A leucine on a strand of NikR, the nickel-responsive transcriptional regulator of Methanobacterium spitsbergense, offers a binder both a hydrophobic side chain and a backbone to pair with. The starting nanobody uses both, with its CDR2 loop against a neighbouring helix. All structures and binding effects here are computed from modelled interfaces rather than measured.

Target: MSLPTKLLNKFDNMLGDRRYRSRSNGVQDAMKNYIEQYESINEIKGEEVGTIFILYDHHSRVLENIICIQNEYHMYINSVMHTHVTDNQSLEVIIVKGDIKYITNISDKLMGLNGVEEVKLTTILIDSK

Starting nanobody: QVQLQESGGGLVMTGGSLRLSCAVSGRTRSVLNVAWFRQAPGKEREFVSGMTWYTGSTYSADSVKDRFTISRDKTKNTVYLQMNSLKPEDTAVYYCAAATESFNLKKREESRYAYWGQGTQVTVSS

Numbering is sequential along each chain and follows no antibody scheme. Each variant mutates the current lead, initially the starting nanobody, and is compared with it.

## Variant 1

Is p.Thr55Ala with p.Glu101Arg expected to enhance or reduce affinity?

Result: Expected to reduce it greatly. Binder Thr55 rests on target Thr104, Asn105 and Asp108, while binder Glu101 forms a salt bridge with target Lys120. The variant has no reliable pose, but lost packing and repulsion from the lysine are plausible causes.

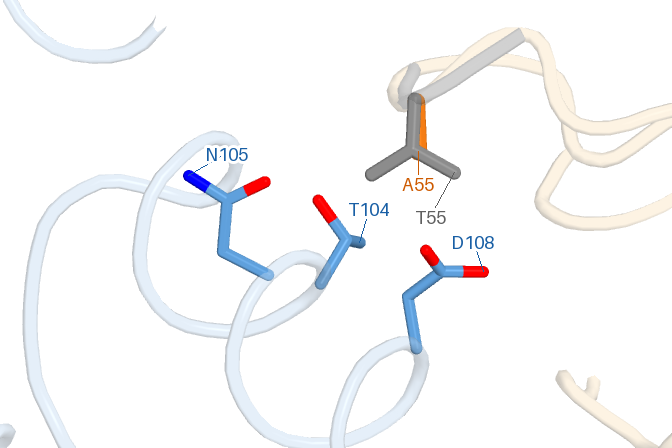
p.Thr55Ala overlaid on the earlier pose, with the old side chain gray, the new orange, and target Thr104, Asn105 and Asp108 blue. Dashes in these pictures mark polar contacts in a single prediction; the discussion ignores those that don't recur across predictions.

## Variant 2

Good or bad for binding: p.Leu32Ala with p.Tyr54Val?

Result: Predicted to be very bad. Binder Leu32 covers target Ile100 and Leu121, and binder Tyr54 covers target Ile100 and Thr104. The variant cannot be placed with confidence; smaller side chains may leave this largely hydrophobic patch exposed.

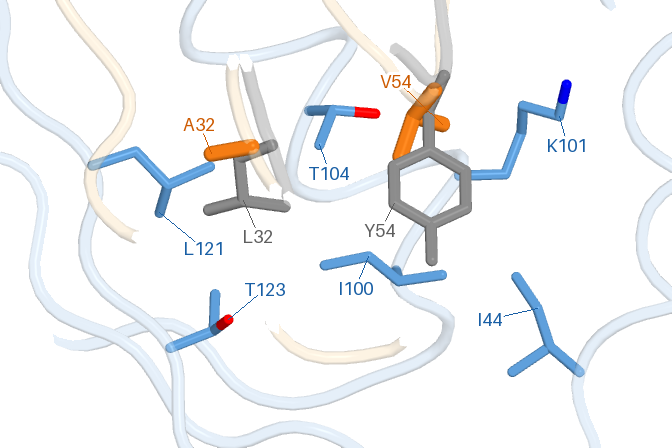
p.Leu32Ala and p.Tyr54Val overlaid on the earlier pose, near target Ile100, Thr104 and Leu121.

## Variant 3

What happens to affinity when p.Ser30Arg is introduced?

Result: Predicted affinity holds about steady. Neither side chain makes a lasting target contact from this CDR1 position, and the mutation is not kept.

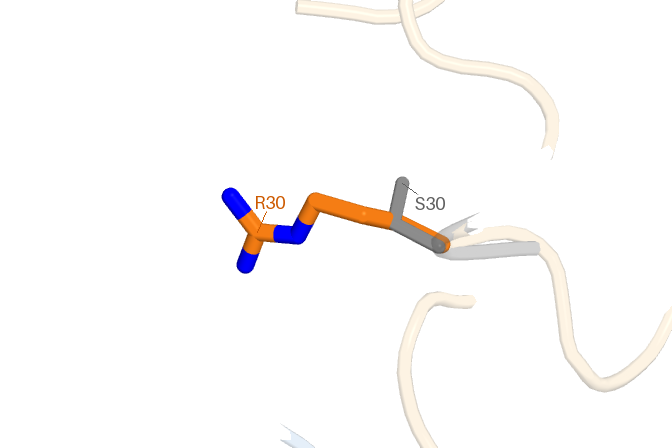
p.Ser30Arg, with no target residue near enough to draw.

## Variant 4

Is p.Tyr54Met with p.Glu101Gln expected to enhance or reduce affinity?

Result: Expected to reduce it sharply. The binder gives up the ring against target Ile100 and Thr104 and the charge paired with target Lys120. No dependable pose emerges, and neither mutation can be blamed alone.

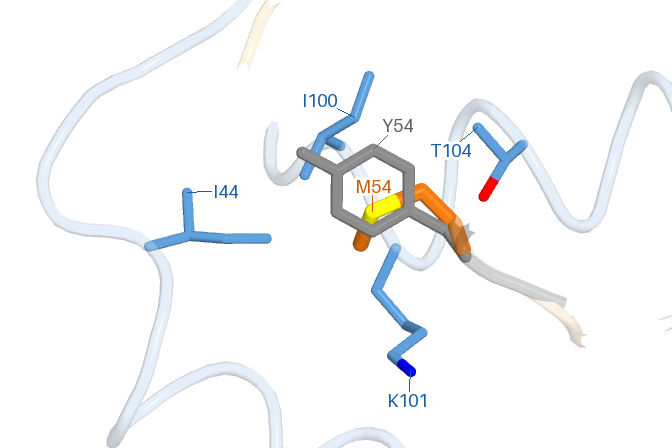
p.Tyr54Met overlaid on the earlier pose, near target Ile100 and Thr104.

## Variant 5

Good or bad for binding: p.Thr52His?

Result: Predicted to be good. In CDR2, Thr52 only grazes target Asp108. Histidine hydrogen-bonds to it and lies against target Met111, probably because its polar ring reaches farther. This variant becomes the current lead.

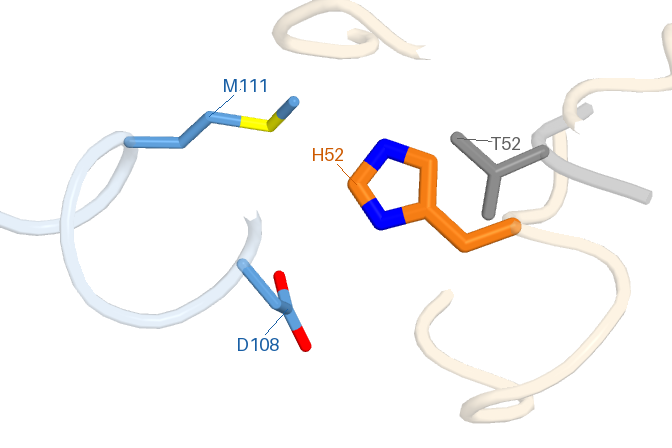
p.Thr52His beside target Asp108 and Met111.

## Variant 6

What happens to affinity with p.Leu32Arg and p.Ser57Tyr?

Result: Predicted affinity falls steeply. Binder Leu32 touches target Leu121, and binder Ser57 hydrogen-bonds to target Asp108. The new contacts are uncertain, but arginine may bury a charge and tyrosine may crowd the helix.

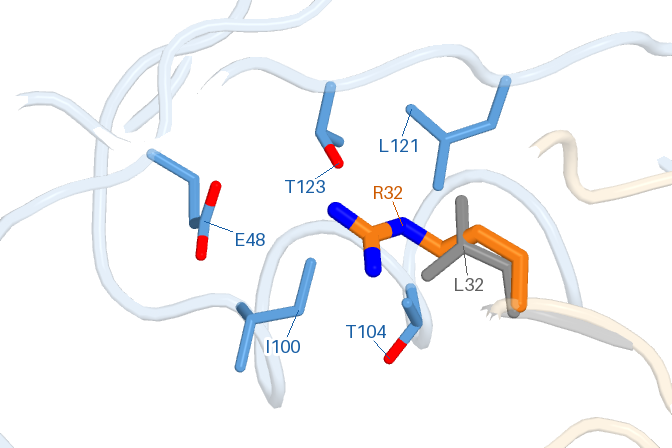
p.Leu32Arg overlaid on the earlier pose, near target Ile100, Leu121 and Thr123.

## Variant 7

Is p.Ser30Arg with p.Ser57Val expected to enhance or reduce affinity?

Result: Expected to enhance it. Unlike serine, binder Arg30 now forms a salt bridge with target Glu48 and leans on Ile124 and Leu125. Binder Val57 loses serine's hydrogen bond to target Asp108. The contacts point to arginine, although it made little difference alone on the starting design. Both mutations enter the current lead.

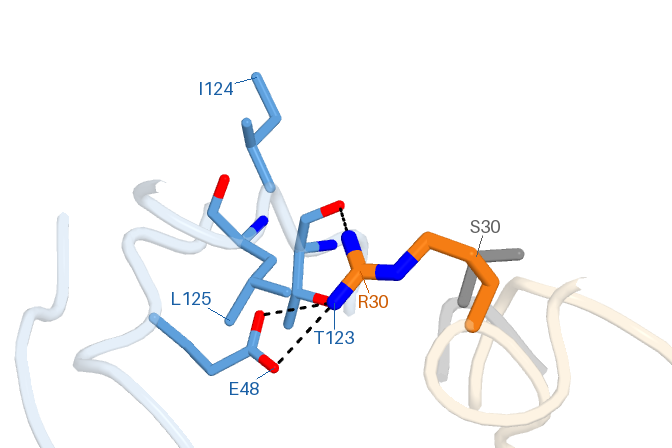
p.Ser30Arg beside target Glu48, Ile124 and Leu125.

## Variant 8

Good or bad for binding: p.Arg29Tyr with p.Tyr54Asn?

Result: Very bad, by prediction. Binder Arg29 pairs with target Glu39 and lies along Glu36 and Leu125, while binder Tyr54 covers target Ile100 and Thr104. Without a trustworthy pose, lost charge pairing and weaker hydrophobic packing remain only possible explanations.

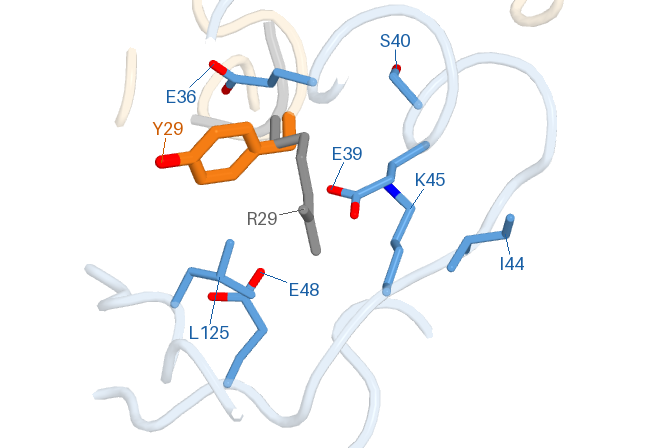
p.Arg29Tyr overlaid on the earlier pose, near target Glu36, Glu39 and Leu125.

## Variant 9

What happens to affinity with p.Arg27Met and p.Arg112Glu?

Result: Computed affinity drops sharply. Binder Arg27 just brushes target Glu36, whereas Arg112 in CDR3 forms a salt bridge with target Glu118. The variant's placement is unresolved, but setting one glutamate against another seems the likelier problem.

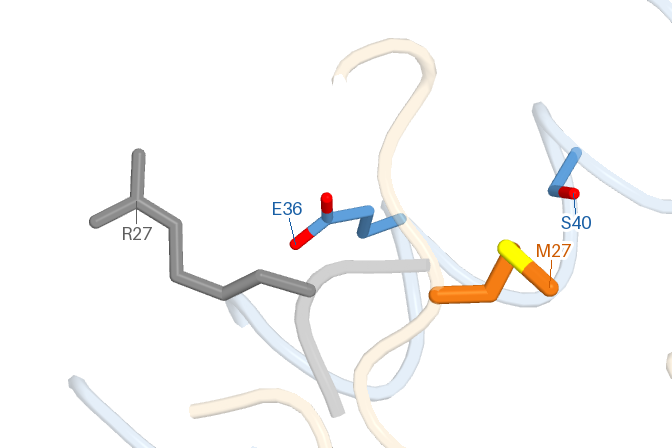
p.Arg27Met overlaid on the earlier pose, near target Glu36 and Ser40.

## Variant 10

Is p.Ser102Thr with p.Phe103Ser expected to enhance or reduce affinity?

Result: Expected to reduce it greatly. In CDR3, Ser102 pairs backbone to backbone with target Leu121, and Phe103 lightly touches target Met111, Glu118 and Val119. No reliable pose results; threonine's branching or the missing ring might distort the loop.

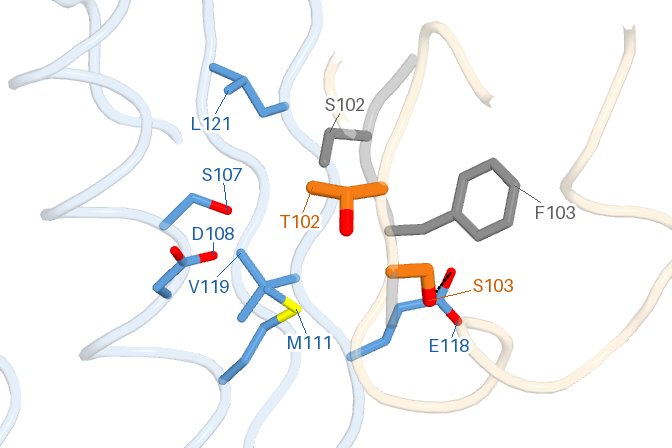
p.Ser102Thr and p.Phe103Ser near target Met111, Val119 and Leu121.

## Variant 11

Good or bad for binding: p.Arg29Gly?

Result: Predicted to be bad. Glycine retains neither the salt bridge to target Glu39 nor the packing against Glu36 and Leu125. Removing the side chain altogether probably costs contact surface and may loosen CDR1.

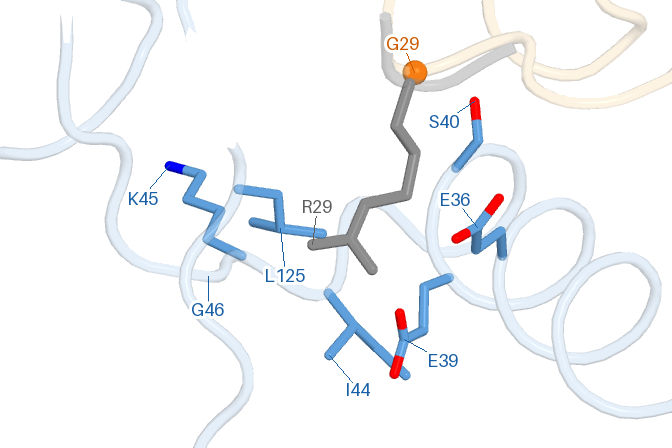
p.Arg29Gly near target Glu36, Glu39 and Leu125.

## Variant 12

What happens to affinity with p.Arg30Ile and p.Ser102Tyr?

Result: Predicted affinity falls a long way. Binder Ile30 loses arginine's contacts with target Glu48, Ile124 and Leu125. Binder Tyr102 keeps the backbone pairing, adds packing against target Thr104, Ser107, Asp108 and Met111, and hydrogen-bonds to Asp108. Yet binder Leu32 and His52 lose contacts, suggesting that the ring crowds them. Binder Arg29 gains a salt bridge to target Asp127, but binder Arg112 nears the like charge of target Lys120.

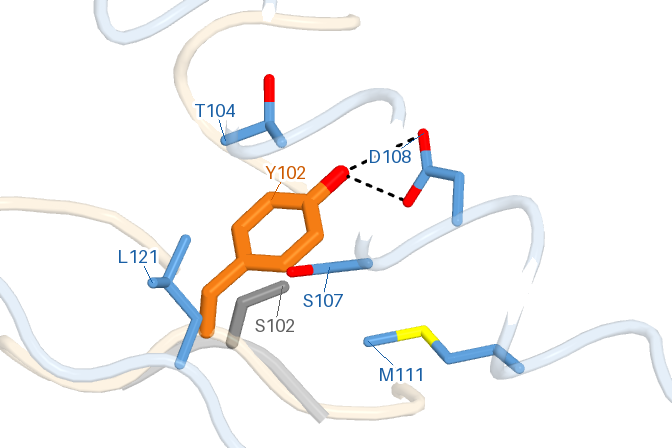
p.Ser102Tyr among target Thr104, Asp108, Met111 and Leu121.

## Variant 13

Is p.Arg30Ile with p.Glu101Arg expected to enhance or reduce affinity?

Result: Expected to reduce it severely. The mutations remove the salt-bridge partners of target Glu48 and Lys120. Poorer charge matching is a reasonable inference, though there is no firm pose to check.

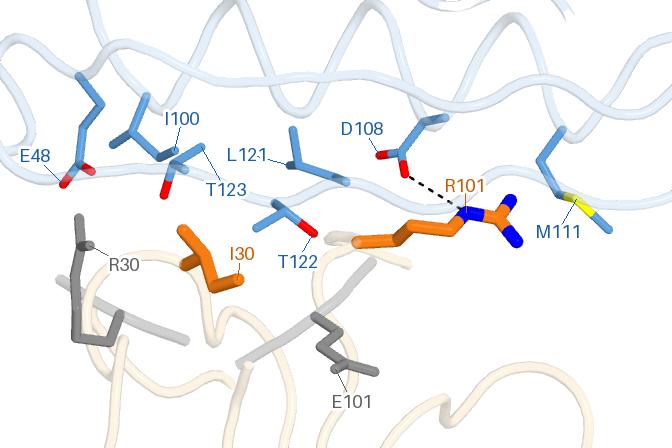
p.Arg30Ile and p.Glu101Arg, with target Glu48, Leu121 and Thr122.

## Variant 14

Good or bad for binding: p.Arg30Ser with p.Ser102Ala?

Result: Bad, as modelled. Binder Ala102 preserves serine's backbone bond and packing with target Leu121, while binder Ser30 loses touch with target Glu48, Ile124 and Leu125. The missing arginine is thus the likelier cause.

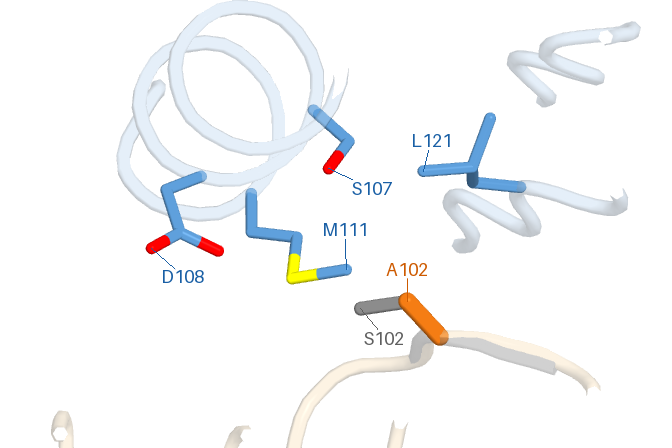
p.Ser102Ala beside target Ser107, Met111 and Leu121.

## Variant 15

What happens to affinity with p.Val57Ser and p.Ser102Met?

Result: Predicted affinity rises. Binder Ser57 regains its hydrogen bond to target Asp108. Binder Met102 keeps the contacts with target Leu121 and extends to Thr104, Ser107, Asp108 and Met111; its flexible chain plausibly fills the space between strand and helix. Binder Arg30 loses its packing against target Ile124. Either mutation may contribute, and both join the current lead.

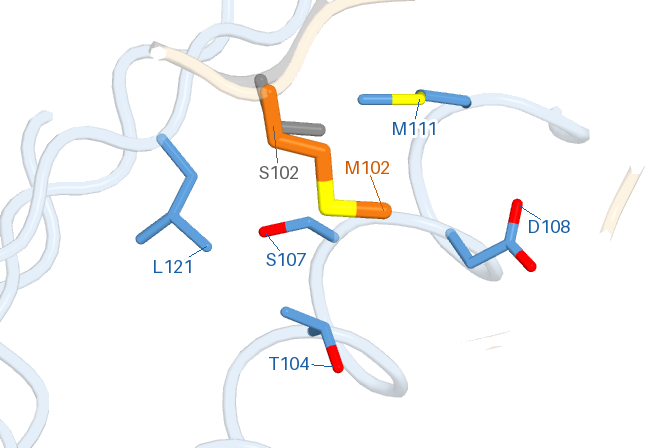
p.Ser102Met among target Thr104, Ser107, Asp108, Met111 and Leu121.

## Variant 16

Is p.Leu32Tyr expected to enhance or reduce affinity?

Result: Expected to do neither. Where leucine makes only glancing contact, tyrosine presses against target Ile100, Thr104 and Thr123 and hydrogen-bonds to Thr123. Binder Glu101 also regains its salt bridge with target Lys120. These contacts do not explain the flat outcome, and the current lead stays.

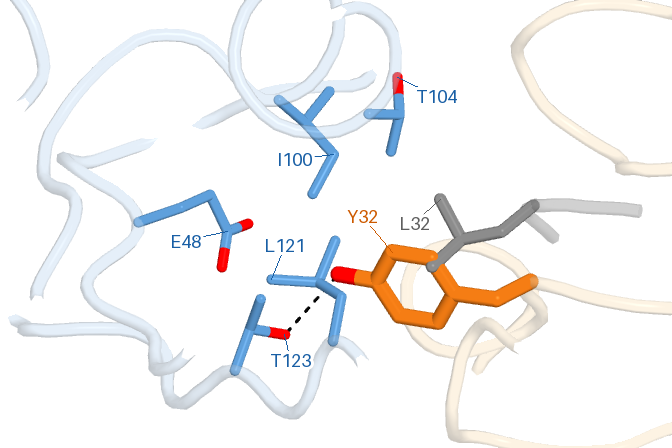
p.Leu32Tyr beside target Ile100, Thr104 and Thr123.

## Variant 17

Good or bad for binding: p.Arg29His with p.Tyr54Met?

Result: Predicted to be neither good nor bad. Binder His29 loses the salt bridge to target Glu39 and only skims Leu125; binder Met54 keeps target Thr104 but loses Ile100. Elsewhere, binder Leu32, Glu101 and Asn104 gain contacts with target Ile100, Thr122 and Val119 respectively. These may offset the losses, which include binder Lys107's salt bridge to target Glu118. Neither mutation is kept.

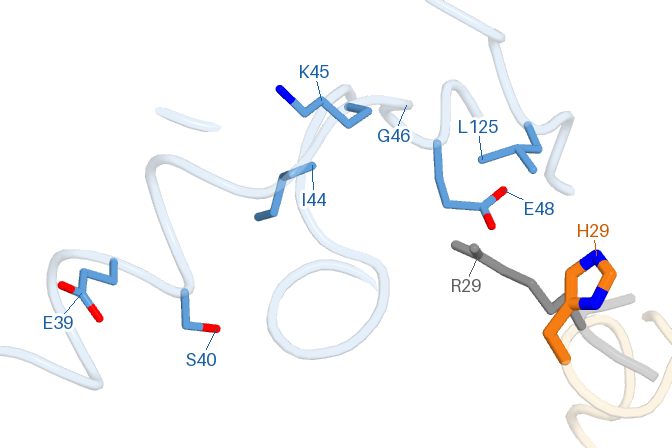
p.Arg29His near target Glu39, Ser40 and Leu125.

## The final design

Variant 15 is the best overall. It carries p.Ser30Arg, p.Thr52His and p.Ser102Met, has a confidently modelled interface, and is predicted to bind far better than the start.

Final nanobody: QVQLQESGGGLVMTGGSLRLSCAVSGRTRRVLNVAWFRQAPGKEREFVSGMHWYTGSTYSADSVKDRFTISRDKTKNTVYLQMNSLKPEDTAVYYCAAATEMFNLKKREESRYAYWGQGTQVTVSS

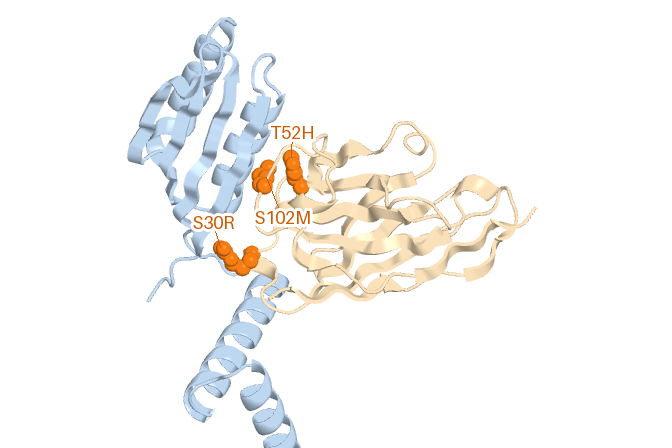
The final complex, with the target pale blue, the binder pale orange, and side chains that differ from the start as orange spheres.

## What does this target want from a binder?

In CDR3, the predictions favor backbone pairing between position 102 and target Leu121, with a flexible hydrophobic side chain such as methionine reaching the helix. Matching charges flank it: binder Glu101 beside target Lys120, and binder Lys107 and Arg112 against target Glu118.

In CDR2, they favor hydrogen-bond donors around target Asp108, supplied by binder His52, Thr55 and Ser57, and a sizeable, mostly nonpolar residue at 54 over target Thr104. In CDR1, they favor arginines: 27 and 29 pair with target Glu36 and Glu39, while 30 ends up hydrogen-bonded to the backbone of target Thr123. Position 32 accepts leucine or tyrosine, and binder His29 with Met54 is tolerated.

The predictions disfavor glycine at binder position 29. On the less certain evidence of paired mutations, they also disfavor reversing charge at 101 or 112, removing Arg30, placing small residues at 32 and 54, putting arginine at 32, and using threonine or tyrosine at 102.